The target was a DUF4351 domain-containing protein from Cyanophyceae.

Target sequence: MNIAPSERPRVKSECLRLLATLRLDPARMKMISGFVDTYLKLNAAEQEIFKTEIAKFEPVKQEVVMKIVTSWQLEGKQEIIIRQLNRKVGAIAPELQEQILQLPNTQLEDLGEALLDFNSQEDLVNWLQGV

Starting minibinder sequence: SGVPDRVFELADILSAELVRRVGNPSPAVQRVIKAISLFIALFAAFDDGDDDDDDEEVSEEVFDEIEELVKDNPEAQKEFEKFKEILQ

In silico complex, binder last:
């Protein structure tokens, strides 16, 4: 199936550019941009086009959009790691999930490697206390 | 019905602008543009900072329209359903 590869990244970039104009509060910005990201998943080639389009934006709008994009990357990593933890140690207590969502990127990546050796939620708790 | 005309008017403006910026979008992309425009209009139109007033209720008609537009995208459906739960 051949989908027009330039169309999705252009729509996505223009939606985010428009959002940057609206000066929404952070909660609404997060909800709306999350919907855009969910609706317009990009493959690797489309992602490169998307980056090129963002680079053409006015500097203030470029900054707003890049913060959104960076938050998506972090959220994707969090989602995968939480899914893997659920498989390794079962349902994670809400307090532990909140701690994981607060981890910076490098610690989150370290957790992704450490969880391969977890056998229980106690292992997760001990690991989080060591960070 | 009871849907705030402001939401649909704003969505039409946003849609037209996005169509202009994208340039000759395919029918599938036009549907994506409309869904996103309605979603933006829904939340941007109620950004007045009034915390206990007679804020216009989000119409079920706007929710139904967005749901119809995203029905061919299971991930978007799930995201919208989560979102409706939060707004309840």
């Amino acid at each position: 199936m051949n989908i027009a590869p330039s169309e999705r990244p252009r729509v996505k970039s223009e939606c985010l550019r428009l959002l940057a104009t609206l000066r929404l509060d952070p909660a609404r910005m997060k909800m709306i941009s999350g919907f855009v990201d969910t609706y317009l998943k990009l493959n690797a080639a489309e992602q490169e086009i998307f980056k090129t389009e963002i680079a053409k934006f006015e500097p203030v709008k470029q900054e707003v959009v890049m913060k959104i994009v960076t938050s998506w990357q972090l959220e994707g990593k969090q989602e995968i790691i939480i899914r893997q933890l659920n498989r390794k140690v079962g349902a994670i207590a809400p307090e532990l999930q909140e701690q994981i969502l607060q981890l910076p990127n490098t610690q989150l990546e370290d957790l992704g490697e450490a969880l391969l050796d977890f056998n229980s939620q106690e292992d997760l708790v001990n690991w989080l206390q060591g960070v | 019905s009871g849907v705030p005309d402001r939401v649909f008017e704003l969505a039409d403006i946003l849609s037209a602008e996005l169509v202009r910026r994208v340039g000759n979008p395919s029918p599938a992309v036009q549907r994506v543009i409309k869904a996103i425009s309605l979603f933006i209009a829904l939340f941007a139109a109620f950004d007045d900072g009034d915390d206990d007033d007679d804020d216009e209720e989000v119409s079920e008609e706007v929710f139904d329209e967005i749901e119809e537009l995203v029905k061919d995208n299971p991930e978007a459906q799930k995201e919208f359903e989560k979102f409706k739960e939060i707004l309840q």

All structures and binding effects described here were computed, and none was measured.

The first step changed binder Ile36, which lay against target Cys15, Phe35, Val36 and Tyr39, to Met. Owing to this change, the complex was predicted to weaken. Met reached the same residues, so the contacts did not explain the loss; branched Ile may have fitted more snugly.

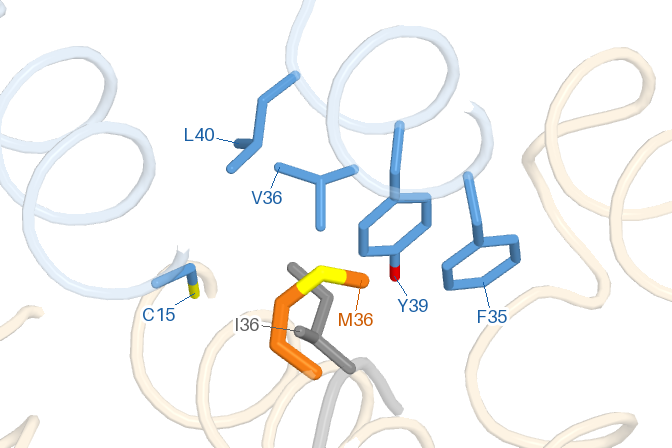
Ile36 to Met beside target Cys15, Phe35, Val36 and Tyr39, with the old side chain gray, the new one orange and target residues blue. In every panel, a dashed line is a polar contact in that particular model; a bond that most other predictions lack is treated as absent in the text.

Step 2 changed Ser26 to Phe, Val29 to Asn, Asp47 to His and Glu75 to Tyr. Ser26 had hydrogen-bonded to target Glu7, Val29 had touched it, Asp47 had paired with target Arg28, and Glu75 was peripheral. The predicted effect was detrimental. Asn29 bonded to Glu7, but this apparently did not offset losing the serine's side-chain bond and the salt bridge.

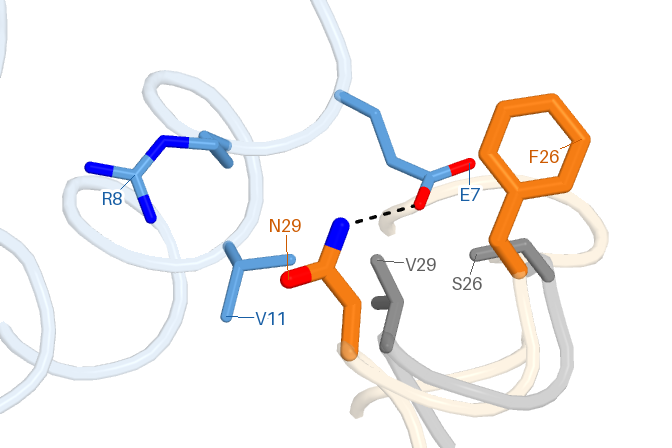
Ser26 to Phe and Val29 to Asn near target Glu7, Arg8 and Val11.

Step 3 changed Asn73 to His. This loop residue had rested on target Tyr39 and hydrogen-bonded to its backbone. For this variant, the interface was predicted to bind better, and it became the best design so far. His kept both interactions, and its ring may have suited the tyrosine better.

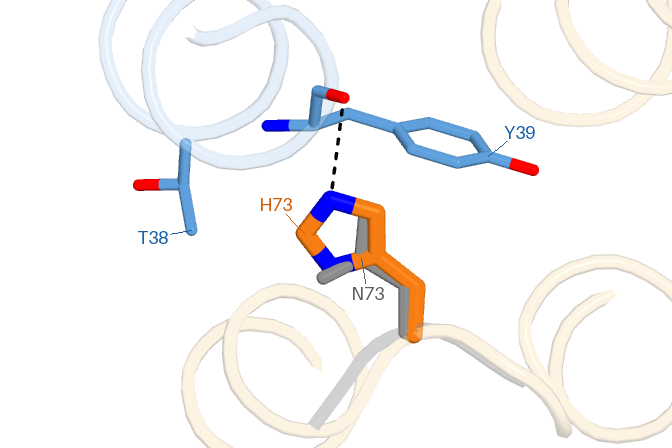
Asn73 to His beside target Thr38 and Tyr39.

Step 4 changed Arg31, which grazed target Tyr39, to Tyr, and the central Ile36 to Trp. With both changes, the modelled complex weakened greatly. No reliable binding arrangement emerged, possibly because Trp was too bulky for the hydrophobic site around position 36.

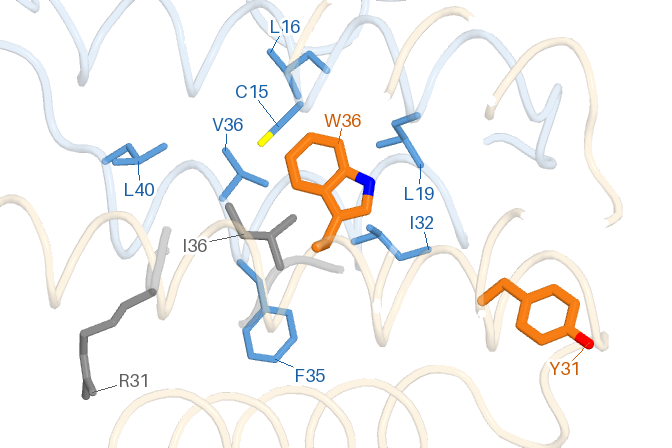
Arg31 to Tyr and Ile36 to Trp, with target residues including Cys15, Phe35 and Val36.

Step 5 changed Val32, in contact with target Met1, Tyr39 and Leu40, to Trp. The computed verdict was strongly detrimental. Trp additionally reached target Ile3, Val11, Cys15 and Val36, but binder Val22 lost its backbone hydrogen bond to target Arg10. The large ring probably wedged into the interface, so more contact did not mean a better fit.

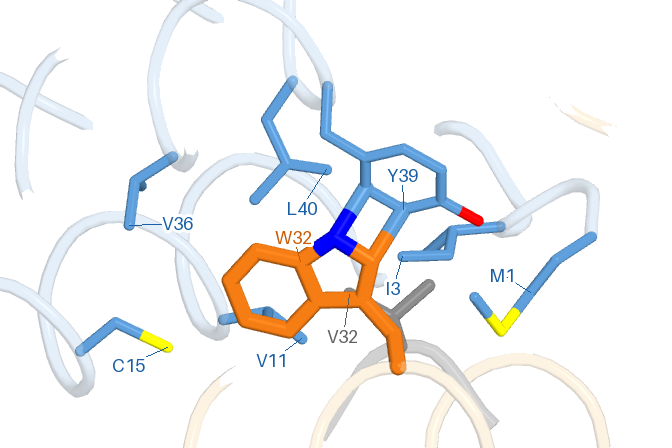
Val32 to Trp among target Met1, Ile3, Val11, Cys15, Val36, Tyr39 and Leu40.

Step 6 changed Asp47 to Ala and Glu79 to Asp, which had respectively paired with target Arg28 and leaned on target Phe35. This variant was predicted to bind far worse. Ala hardly reached Arg28, and Asp79 left Phe35 to hydrogen-bond with target Thr38. Both side chains may have been too short.

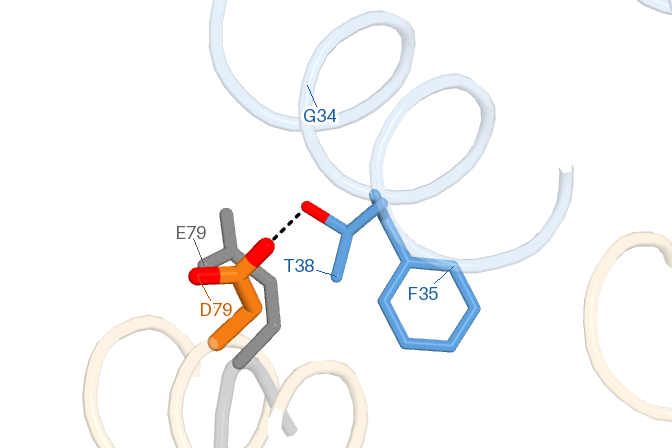
Glu79 to Asp near target Gly34, Phe35 and Thr38.

Step 7 changed Arg21 to Gln, Ala28 to Phe, Ala76 to Gln and Glu79 to Lys. Arg21 had contacted target Arg10 and Glu14, Ala28 had skirted the target's N-terminus, and Ala76 and Glu79 had met target Tyr39 and Phe35, respectively. Together, these changes greatly weakened the predicted complex. The binder could not be placed with confidence; lost charge near Glu14 and crowding at the alanine sites were possible causes.

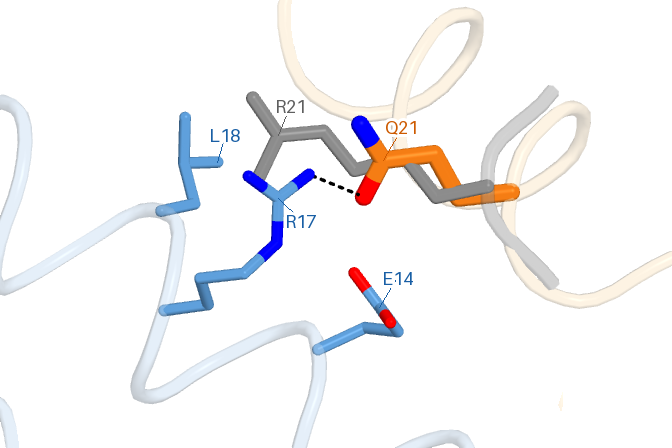
Arg21 to Gln near target Glu14, Arg17 and Leu18.

Step 8 changed Val22, adjoining target Arg10, Val11 and Glu14, to Trp, and Ala76, against target Tyr39, to Met. The predicted effect was severely detrimental. The binder's position became uncertain, suggesting that at least one site lacked room for a larger side chain.

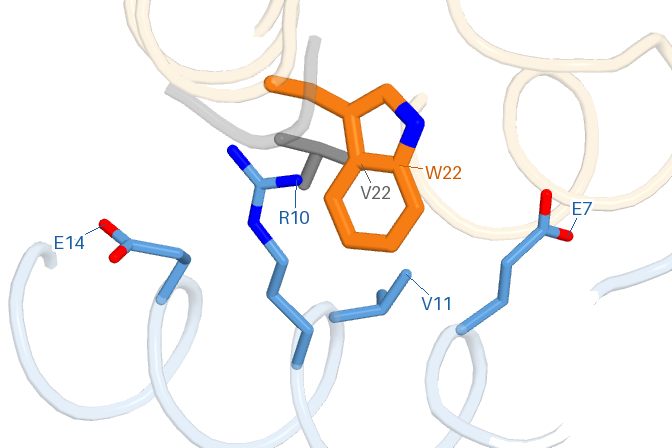
Val22 to Trp beside target Glu7, Arg10, Val11 and Glu14.

Step 9 changed Pro25 to Gly, Val32 to Ile, Phe39 to Trp and Phe43 to Ile. Pro25 had been marginal, Val32 had touched target Met1, Tyr39 and Leu40, and the phenylalanines had covered target Arg28, Met31, Ile32 and Phe35. The modelled interface bound much worse. Ile32 of the binder lost target Met1, Trp39 lost target Ile32, and Ile43 lost target Met31, pointing to poorer hydrophobic packing.

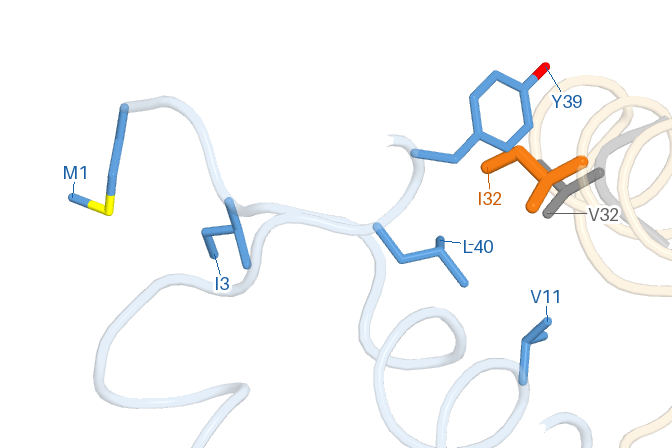
Val32 to Ile near target Met1, Ile3, Val11, Tyr39 and Leu40.

Step 10 changed Ala35 to Val, Phe43 to Tyr, Glu75 to Asp and Phe83 to Leu. Ala35 had met target Tyr39, both phenylalanines had touched target Met31, and Glu75 had lain at the rim. Owing to these changes, the complex was expected to weaken sharply. No dependable structure resulted, leaving the cause unresolved.

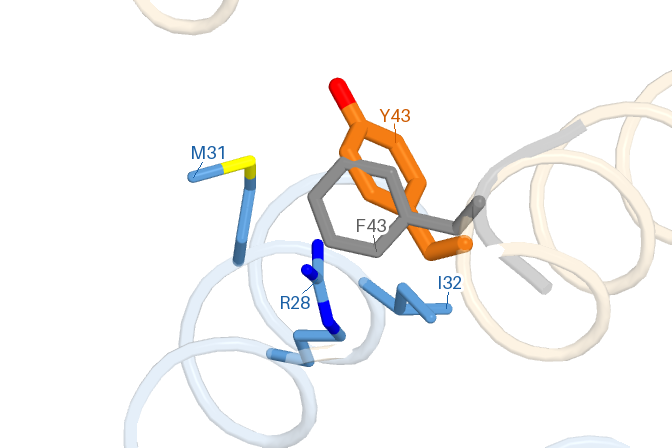
Phe43 to Tyr beside target Arg28, Met31 and Ile32.

Step 11 changed binder Leu18, which covered target Glu14, Cys15 and Leu18, to Gly, and Ser26, bonded to target Glu7, to Asn. The computed verdict was highly detrimental. The binding arrangement was uncertain, but Gly would be expected to leave a cavity and destabilize the binder's first helix.

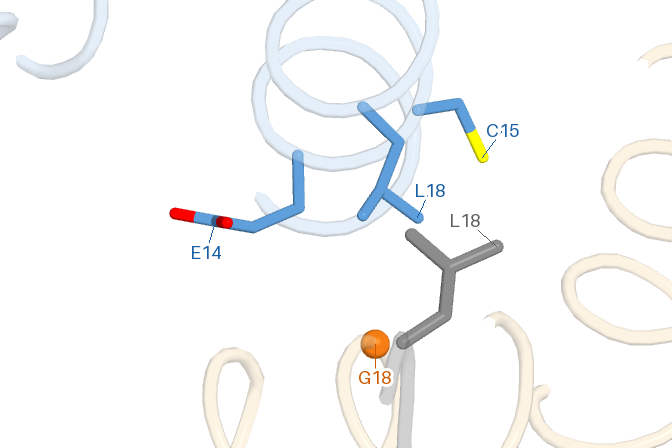
Binder Leu18 to Gly opposite target Glu14, Cys15 and Leu18.

Step 12 changed Ser59 to Thr, His73 back to Asn, Glu79 to Gln and Phe83 to Ile. Ser59 had no lasting target contact, while the others had met target Tyr39, Phe35 and Met31, respectively. This variant was predicted to bind far worse. Gln79 added target Thr38 and Ile83 shifted to Phe35, while Asn73 made no hydrogen bond to Tyr39. Undoing step 3 probably contributed.

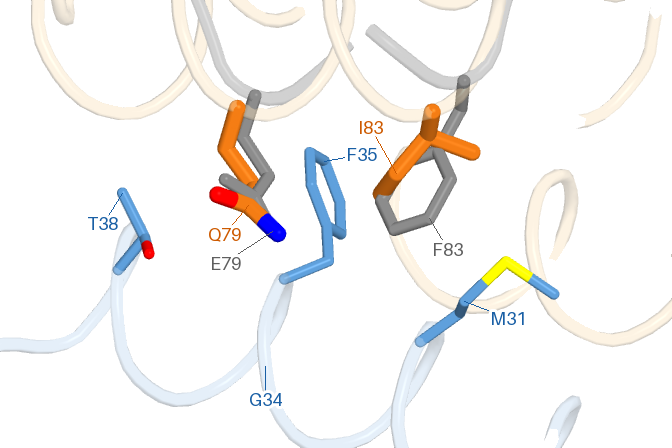
Glu79 to Gln and Phe83 to Ile near target Met31, Gly34, Phe35 and Thr38.

Step 13 changed Val32 to Ala and Phe43 to Met. Val32 had touched target Met1, Tyr39 and Leu40, and Phe43 target Arg28, Met31 and Ile32. With this pair, the predicted complex strengthened, giving a new best design so far. Ala32 retained only Tyr39, while Met43 kept all three partners and added a backbone hydrogen bond with Arg28. Binder Ile33 and Ala35 gained target Val11 and Phe35, respectively, suggesting that slimmer side chains let the second helix settle more closely.

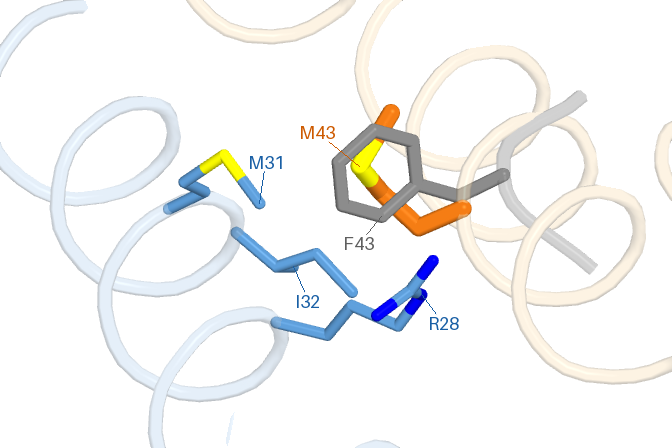
Phe43 to Met beside target Arg28, Met31 and Ile32.

Step 14 changed Arg21, salt-bridged to target Glu14, to Tyr, and His73, bonded to the target Tyr39 backbone, to Phe. The predicted effect was strongly detrimental. Tyr21 hydrogen-bonded to target Glu53, but the salt bridge and the bond to Tyr39 disappeared. Aromatic packing apparently could not replace these polar interactions.

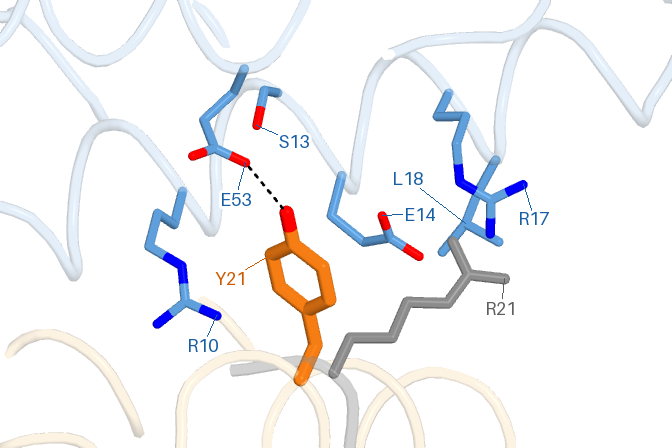
Arg21 to Tyr, with target residues including Arg10, Glu14, Arg17 and Glu53.

Step 15 changed Asp47, which lay against target Arg28 and near the like-charged target Asp25, to Gln. The interface was predicted to bind about as before, and the change was not kept. Gln hydrogen-bonded to the backbone of target Arg23 and Asp25 and touched Leu24 and Arg28. These gains may have been balanced by lost attraction to Arg28.

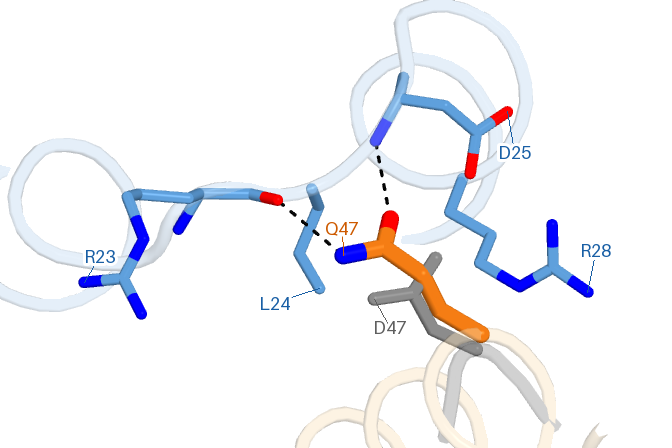
Asp47 to Gln beside target Arg23, Leu24, Asp25 and Arg28.

Step 16 changed Val29 to Ile, Ile40 to Met, Asp47 to Gln and Phe83 to Ile. Val29 had touched target Glu7 and Val11, Ile40 target Ile32, Asp47 target Arg28, and Phe83 target Met31 and Phe35. Owing to these changes, the complex was predicted to strengthen, and all were kept. Ile29 added target Arg8, Met40 extended to target Leu18, Leu19 and Leu22, and Gln47 repeated its backbone bonds. Ile83 kept only Phe35, which binder Phe80 now also touched. Since Gln47 alone had made little difference, improved hydrophobic packing was the likelier cause.

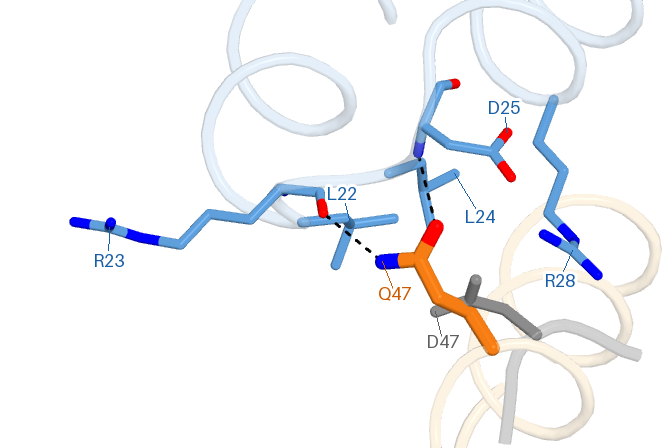
Asp47 to Gln near target Leu22, Arg23, Leu24, Asp25 and Arg28.

This design was the best overall and was predicted, with a confidently modelled interface, to bind far better than the start. It carried Ile29, Ala32, Met40, Met43, Gln47, His73 and Ile83.

Final sequence: SGVPDRVFELADILSAELVRRVGNPSPAIQRAIKAISLFMALMAAFQDGDDDDDDEEVSEEVFDEIEELVKDHPEAQKEFEKIKEILQ

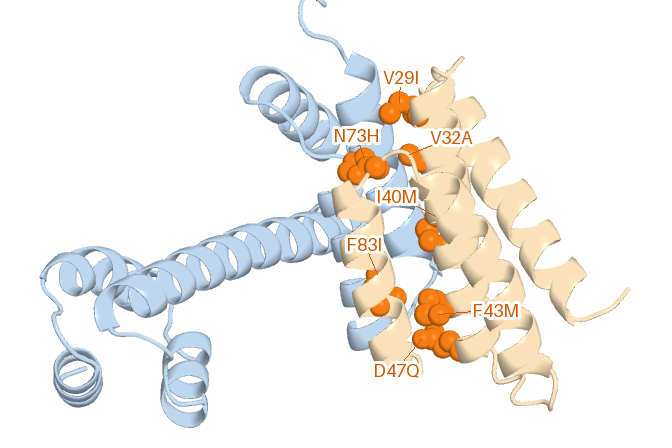
The final complex, with the target pale blue, the binder pale orange and changed side chains as orange spheres.

The predictions favored close-fitting hydrophobic side chains over target Val11, Cys15, Leu18, Leu19, Ile32, Phe35 and Tyr39. On the binder, these were Leu18, Ile29, Ile36 and Phe39, with flexible Met at 40 and 43 and small residues at 22, 32, 35 and 76. Around this core, they favored Arg21 against target Glu14, Ser26 against target Glu7, His73 at the target Tyr39 backbone, and Asp or Gln at 47 beside target Arg28. They disfavored Trp at 32 and Met at 36. Less certainly, because the changes came in groups, they also disfavored enlarging the other small residues, stripping the side chain from binder Leu18 and exchanging polar anchors for aromatic rings.